Designing a minibinder against an Ignavibacteria peptidase M15A domain protein

The target was the Peptidase M15A C-terminal domain-containing protein from Ignavibacteria bacterium.

Target sequence: MTNGGIMDDFWEGIKWFKPEEFMCKHLMPGVCEHKGEDMMSHEFVRRLDFIREEFGKPLIVTSGFRCEKYDRSIGGKGNHPKGDAGDLLVAKGEDMYLFIDICHRAKIARIMVYKSKPHIHIDMIVNKPEGLFVL

Starting binder sequence: NEEEIELAIEYLKAGESLVPYFIVRLYEMLKENPDKKDEVIKEFRKWLKKAPLSDDDAKEIFKLAKLFKDKKLVKAAKKKVKKVTGEDVDDDDN

Predicted complex (target, then binder):
Amino acid sequence: MTNGGIMDDFWEGIKWFKPEEFMCKHLMPGVCEHKGEDMMSHEFVRRLDFIREEFGKPLIVTSGFRCEKYDRSIGGKGNHPKGDAGDLLVAKGEDMYLFIDICHRAKIARIMVYKSKPHIHIDMIVNKPEGLFVL
Amino acid sequence: NEEEIELAIEYLKAGESLVPYFIVRLYEMLKENPDKKDEVIKEFRKWLKKAPLSDDDAKEIFKLAKLFKDKKLVKAAKKKVKKVTGEDVDDDDN
């Protein structure tokens, strides 16, 4: 039995993702104290599961939860520490167009597309401007 | 599928930080795409040389690199652990 047995029940209902995909693994003293997948917003994970189902193709998570210290240490802007953000591999072009459409229908508030990188960032942060941003 | 592993290779080429679980997914994708092994190993080795890793991530990625059973990759991961942590690890370590 893992810590937080309620969290195990939640993840049993998630079809396409495992909690290990979202972990912050920096366990160095003074940098990261969190050890688990349990730091993700369950609402965000549910929406991502729906998005994956509708997208119909695998989605690889390249970043999920980041504790605040780790996020700052890599120059992050505070988008991942609340567990309501994810970076995913989506090919530009038709797949990205479809993915963004599905994200919008799933009420994903913020989408960041990078000109020179294969991943796309999505989040449900409420205190930052909503929209699609190209960086 | 083949599109998925191609995206993972492009991510490796980009040189970005990754969570170690990405390596588990990469290994799983290779089982379904064995013809991509040489390219994945090459790009993983190049990524290791450049990646900014914490001590714990370097050690975890070394453990995961052993899953690929490629001597050059394991040597590259061992070298990365030494560079990042200052510690030697034995690739015979069980």

Nothing was measured in a lab: every structure was computed, and each effect was judged from the predicted interface.

Step 1. Here's my read on E10K/E16G/F62Y/F68L: probably a loss in predicted affinity. The binder's Glu10 had rested on target Pro118 and its Glu16 had grazed target Lys117, while neither phenylalanine had a steady partner on the target. The variant could not be placed reliably, so the damage could not be traced to one swap. The starting design remained the incumbent, the best so far.

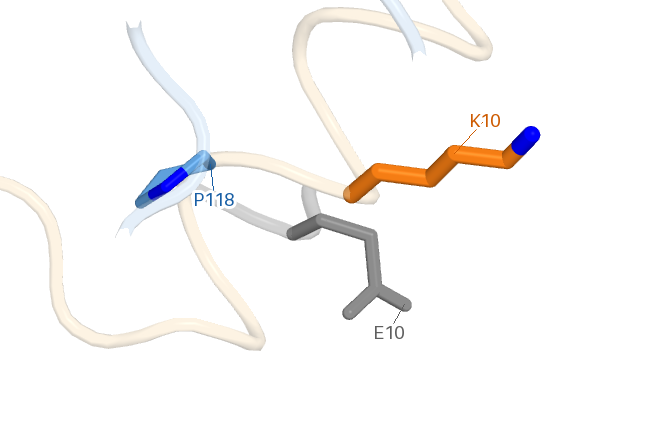
E10K beside target Pro118, with the old side chain in gray, the new one in orange and the target in blue. The close-ups each come from a single predicted structure, whose polar contacts are dashed; the description keeps to bonds found in a majority of the models.

Step 2. All told, the V19W/Y21H/D56L/D57E variant was predicted to bind about as well as the incumbent. In a shifted pose, binder Trp19 spread over target Phe22, Met23, Lys25, Thr62 and Ser63 and hydrogen-bonded to the Met23 backbone. Binder His21 stayed against target Glu20 and Glu21, binder Leu56 reached target Met28, and position 57 left target His26. The extra contact brought no net benefit, and the swaps were dropped.

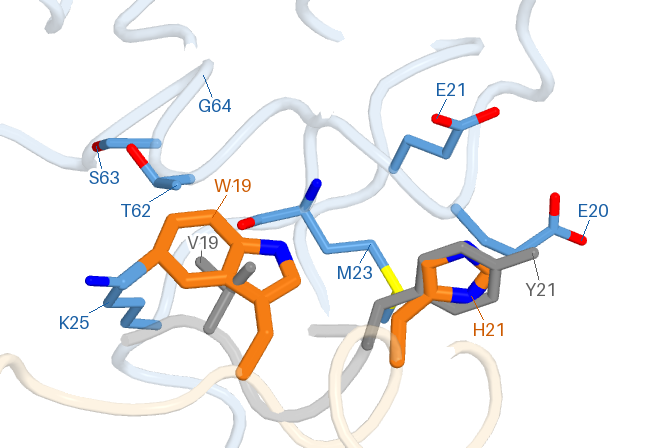
V19W/Y21H with target Glu20, Glu21, Met23, Lys25 and Thr62.

Step 3. Carrying P52V, the binder improved on the incumbent in predicted binding. Its loop residue Pro52 had made no lasting contact, whereas Val52 settled against target Pro29, and binder Tyr21 also picked up target Lys18. The new nonpolar contact may have helped, as may freeing the loop from proline's rigid ring. This design became the incumbent.

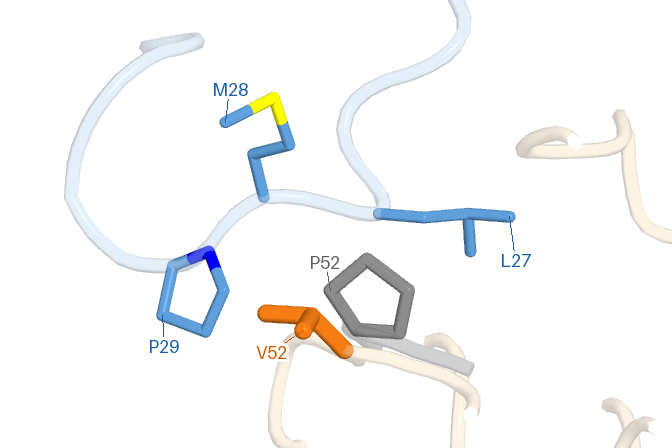
P52V near target Leu27, Met28 and Pro29, with the old binder laid onto the new pose.

Step 4. After Y11V/E16R/V52P/S54D, the predicted affinity was far lower. Binder Tyr11 had hydrogen-bonded to target Lys25 and leaned on target Thr62 and Leu89, and valine has neither its reach nor its hydroxyl. V52P also undid the previous gain. Both were plausible causes, but with four swaps and no dependable pose, neither could be singled out.

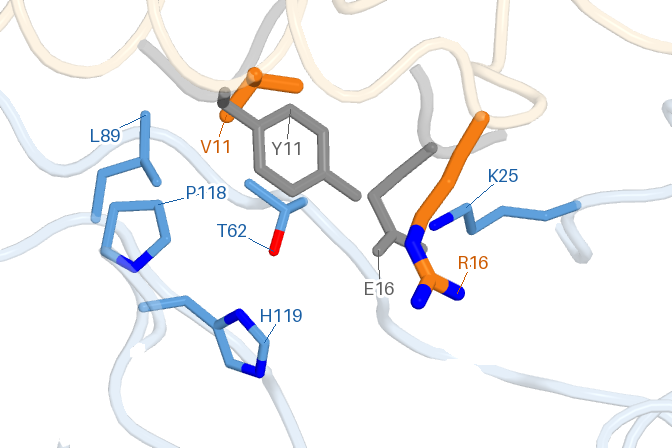
Y11V/E16R overlaid on the earlier pose, near target Lys25, Thr62 and Leu89.

Step 5. When V19D was introduced, the modelled complex was much weaker. Binder Val19 had lain against target Lys25, so an aspartate might have seemed a natural partner, yet no trustworthy pose emerged. My inference was that this loop position preferred nonpolar contact, which lysine's long carbon chain can supply, and that a carboxylate was costly to strip of water there.

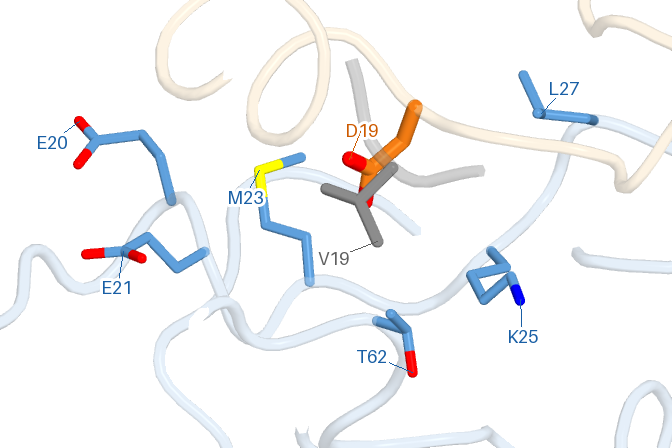
V19D overlaid on the earlier pose, near target Glu21, Met23, Lys25 and Thr62.

Step 6. Introduced into this binder, L7F/E10K/L53I was a major setback for predicted binding. In the binder's first helix, Leu7 had nestled against target Leu89, Val90 and Ala91, and Glu10 against target Pro118. Binder Leu53 had only brushed target Pro29. A rigid ring at 7 or the charge reversal at 10 could have upset that helix's fit, but the variant's placement was too uncertain to tell.

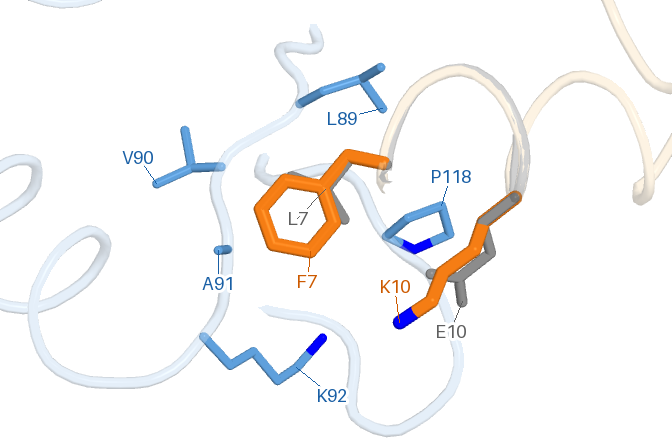
L7F/E10K overlaid on the earlier pose, near target Leu89, Val90, Ala91 and Pro118.

Step 7. My read on E3Q/L7E/D57N: probably a large loss in predicted affinity. E3Q removed a negative charge close to target Asp95, which in principle should have eased repulsion, and binder Asp57 had made only glancing contacts. L7E, however, put a charge where leucine had met the target's nonpolar Leu89, Val90 and Ala91. That made it my main suspect, although there was no reliable pose to check.

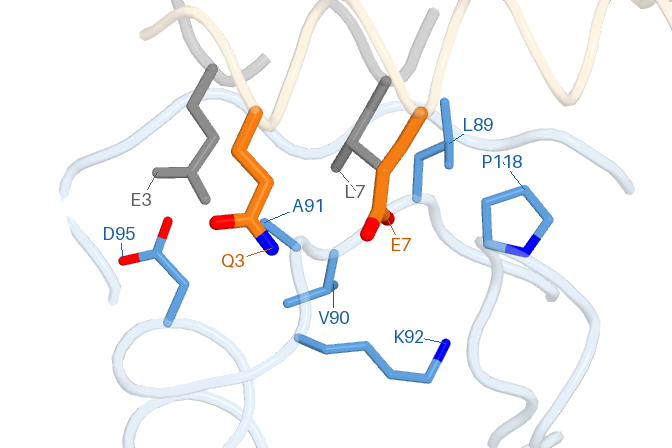
L7E/E3Q with target Leu89, Val90, Ala91 and Asp95.

Step 8. All told, the E10M/L18F/F22H variant was predicted to bind far more weakly. Binder Phe22, in the second helix, had covered target Ile60, and the more polar histidine may have suited that hydrocarbon surface poorly. But the binder residues facing target Pro118 and Lys25 changed too, and no clear binding arrangement emerged to separate these effects.

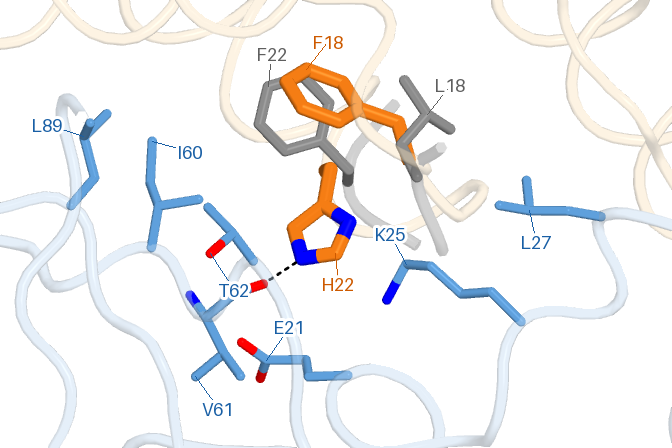
F22H/L18F with target Lys25, Leu27, Ile60 and Thr62.

Step 9. Carrying L7E/V19P/Y21R/S54E, the binder was severely impaired in predicted binding relative to the incumbent. Glutamate again replaced the binder's nonpolar Leu7, proline constrained the loop beside target Lys25, and arginine replaced a ring that had touched target Lys18, Glu20 and Glu21. Any attraction between arginine and those glutamates was not enough to give a credible pose.

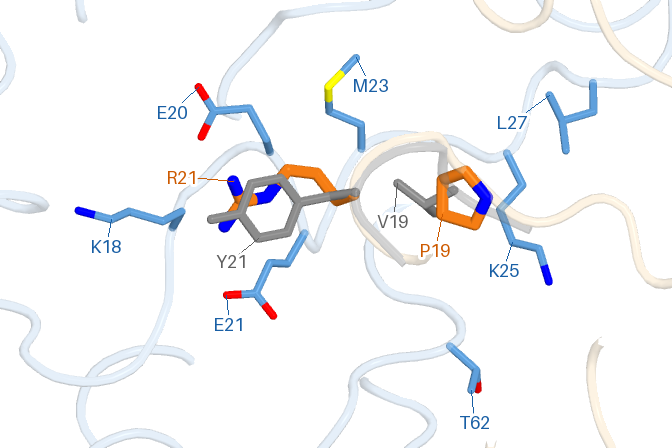
Y21R/V19P overlaid on the earlier pose, near target Lys18, Glu20, Glu21 and Lys25.

Step 10. After A14L/V19L/D56N, the predicted affinity was far higher. Binder Leu14 reached target Pro118, which alanine had not, and binder Leu19 touched target Met23 as well as Lys25. D56N gave up a salt bridge to target Lys35. The pose shifted, bringing binder Leu7 onto target Pro58 and Leu59 and moving binder Glu3 away from the like charge of target Asp95. Meanwhile, binder Phe22 loosened from target Ile60, and binder Arg25 lost its salt bridge to target Glu21. Added nonpolar packing plausibly outweighed the losses, though no swap was tested alone. All three entered the incumbent.

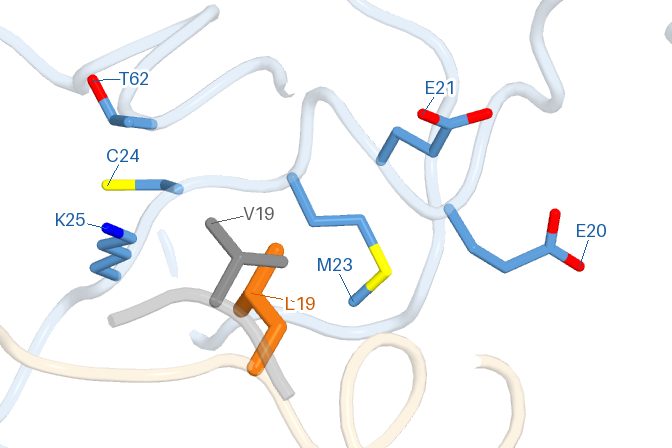
V19L with target Glu21, Met23, Lys25 and Thr62.

Step 11. When L14S/E16N/F22Y was introduced, the computed complex was far weaker. Small, polar serine replaced the binder leucine that had just reached target Pro118. Binder Glu16 and Phe22 had only skimmed target Thr62 and Ile60, respectively. It was tempting to blame L14S, but the variant had no convincing pose, and light contact did not clear the other two swaps.

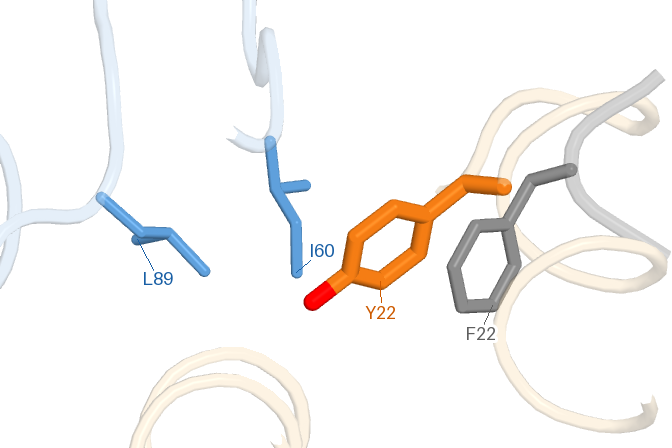
F22Y with target Ile60 and Leu89.

Step 12. Introduced into the incumbent, E4V/Y21T/Y27R/S54T was an improvement for predicted binding. Binder Thr21 kept contact with target Glu20 and Glu21 but let go of Lys18. The binder's Val4 and Thr54 touched the target only lightly, and its Arg27 made no steady contact. The pose shifted again: the first helix left target Pro58 and Leu59, and its Leu7, Glu10 and Tyr11 closed around target Pro118. That reseating may have explained the gain, and all four swaps were kept.

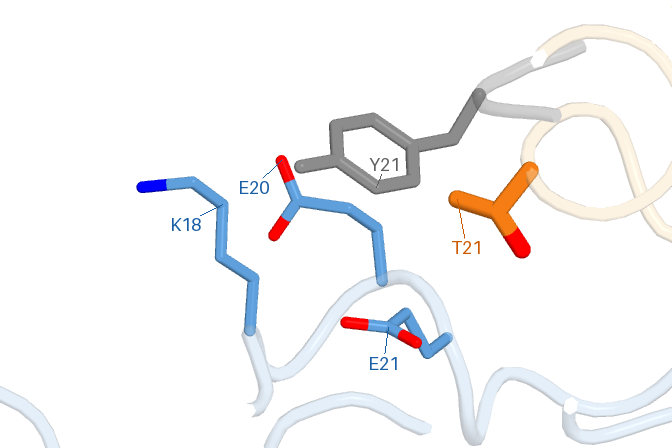
Y21T with target Lys18, Glu20 and Glu21.

Step 13. Here's how I read A8F: probably a loss in predicted affinity. Binder Ala8 had scarcely reached target Leu89, whereas Phe8 pressed on both Leu89 and Ile60. However, binder Met29 lost target Ile60, and binder Leu19 lost target Val61. The ring seemed to have won its contacts at the expense of existing ones.

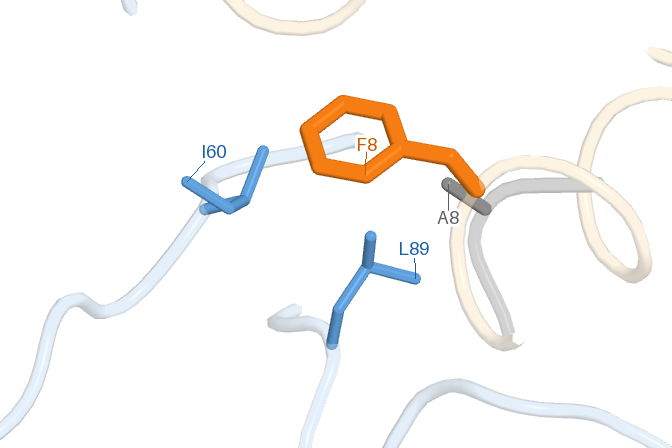
A8F with target Ile60 and Leu89.

Step 14. All told, the L7M/L14Y/E16R variant was expected to bind much more weakly. Both binder leucines had lain against target Pro118, and a more flexible methionine or bulkier tyrosine may have spoiled that fit. E16R also placed a positive charge near target Lys25. Without a dependable pose, these explanations remained guesses.

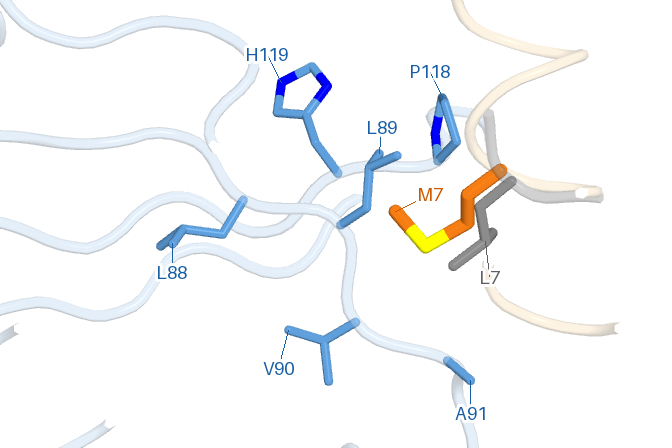
L7M overlaid on the earlier pose, near target Leu89, Val90, Ala91 and Pro118.

Step 15. Carrying L7F/Y11I/L19F/L53D, the binder fell far behind the incumbent in predicted binding. All four positions had been in contact with the target. Y11I removed the hydroxyl available to target Lys25, L53D put a charge by target Leu27, and rings replaced the leucines facing target Leu89 and Met23. The variant could not be positioned with confidence, and the blame could not be divided.

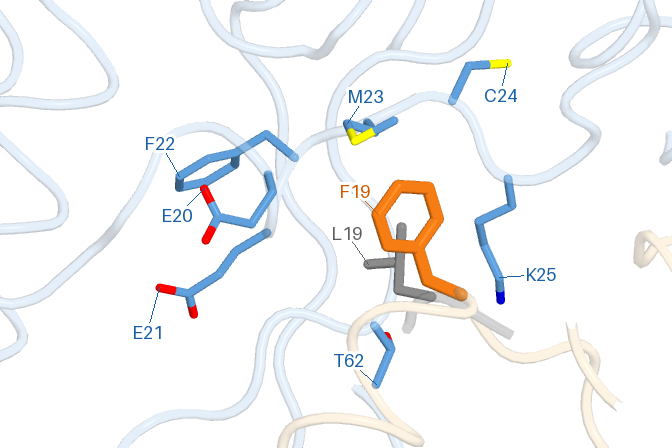
L19F with target Glu21, Met23, Lys25 and Thr62.

Step 16. After A8L/S17Y/L19Y/M29L, the computed affinity was much lower. Binder Ser17 had made a backbone hydrogen bond to target Lys25, binder Leu19 had fitted among target Met23, Lys25, Val61 and Thr62, and binder Met29 had rested on target Ile60. Two tyrosines might have distorted the loop, or a larger residue at 8 might have interfered again, but no reliable structure showed which.

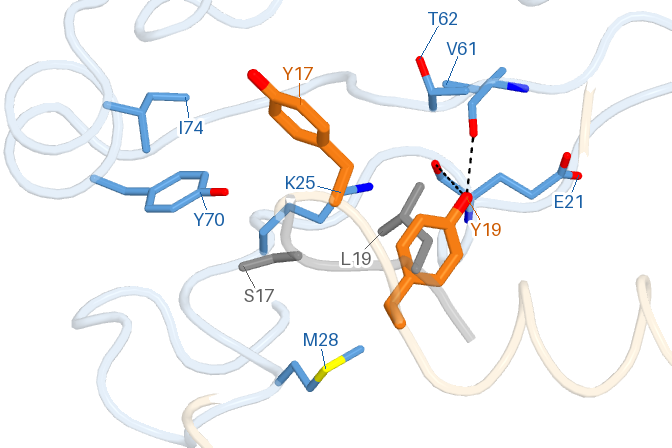
L19Y/S17Y with target Lys25, Met28, Val61, Thr62 and Tyr70.

Step 17. When F22Y was introduced alone, the predicted complex was far weaker. Binder Tyr22 still lay on target Ile60, and binder Ser17 lost contact with target Leu27, changes that hardly explained so large a drop. Perhaps the added hydroxyl was costly to bury against a nonpolar surface. This also suggested that F22Y could have contributed to the loss in step 11.

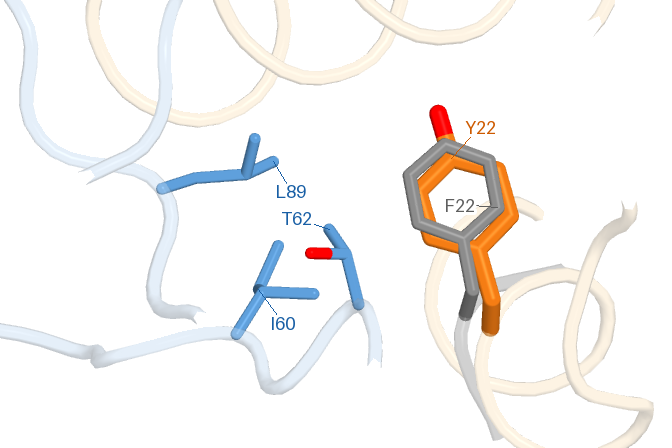
F22Y with target Ile60, Thr62 and Leu89.

Step 18. Introduced into this binder, S17W/L19R/T21Y/R25K was a large setback for modelled binding. Binder Arg19 held only target Met23, giving up Lys25, Val61 and Thr62. Binder Trp17 kept the backbone hydrogen bond but lost target Leu27. Binder Tyr21 retained threonine's partners, while the binder's new Lys25 preserved the incumbent's salt bridge to target Glu21 and traded target Ile60 for a hydrogen bond to the Leu59 backbone. Lost packing around the loop seemed the likeliest cause.

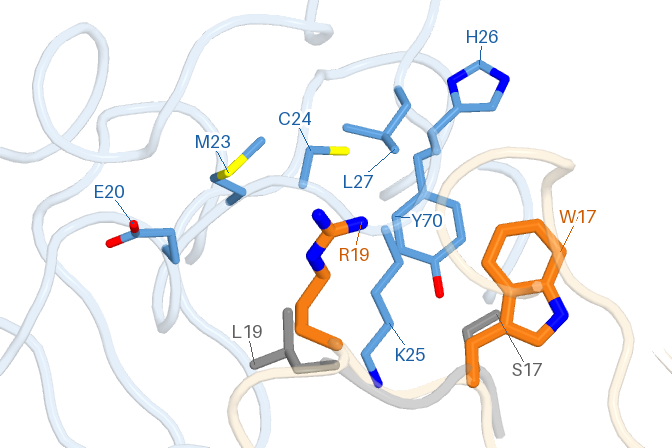
L19R/S17W with target Met23, Lys25, His26 and Leu27.

Step 19. My read on T54I: probably a large loss in predicted affinity. Binder Thr54 had grazed target His26 and Leu27, and Ile54 added only faint contact with target Lys25 and Met28. Binder Glu16 gained a salt bridge to target Lys25, while binder Ser17 again lost target Leu27. These contacts did not account for the size of the drop.

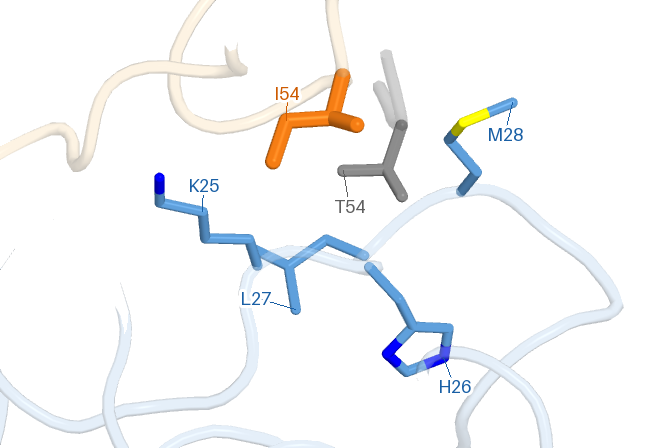
T54I with target Lys25, His26, Leu27 and Met28.

The best design was the incumbent from step 12, carrying E4V/A14L/V19L/Y21T/Y27R/P52V/S54T/D56N. Its interface was modelled with confidence, and its predicted binding was far better than that of the starting design.

Final binder sequence: NEEVIELAIEYLKLGESLLPTFIVRLREMLKENPDKKDEVIKEFRKWLKKAVLTDNDAKEIFKLAKLFKDKKLVKAAKKKVKKVTGEDVDDDDN

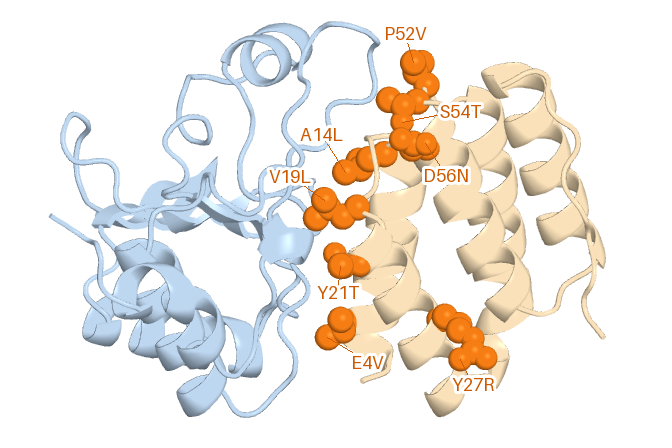
The whole final complex, with the target in pale blue, the binder in pale orange and the side chains that differ from the start as orange spheres.

What did this target want from a binder? The predictions favored well-fitted, mostly nonpolar side chains in three regions. In the binder's first helix, Leu7 covered target Leu89, Val90 and Ala91 and joined binder Glu10, Tyr11 and Leu14 around target Pro118, with the tyrosine also hydrogen-bonding to target Lys25. In the following loop, a small Ser17 met target Lys25 and Leu27, and an aliphatic Leu19 lay among target Met23, Lys25, Val61 and Thr62. In the second helix, Phe22, Arg25 and Met29 gathered on target Ile60, the arginine paired with target Glu21, and a compact Thr21 sufficed beside target Glu20 and Glu21. At the edge, binder Leu53 and Asp57 touched target Leu27, and valine was preferred to proline at 52.

The clearest things to avoid came from single swaps in the binder: aspartate at 19, tyrosine at 22, isoleucine at 54 and, less severely, phenylalanine at 8. Replacing binder Leu7, Glu10, Tyr11 or Leu14 always accompanied weaker predicted binding, though each was replaced only in combination with other swaps. The predictions did not reward bulk or added contact as such, and they disfavored a larger side chain that cost its neighbors their packing.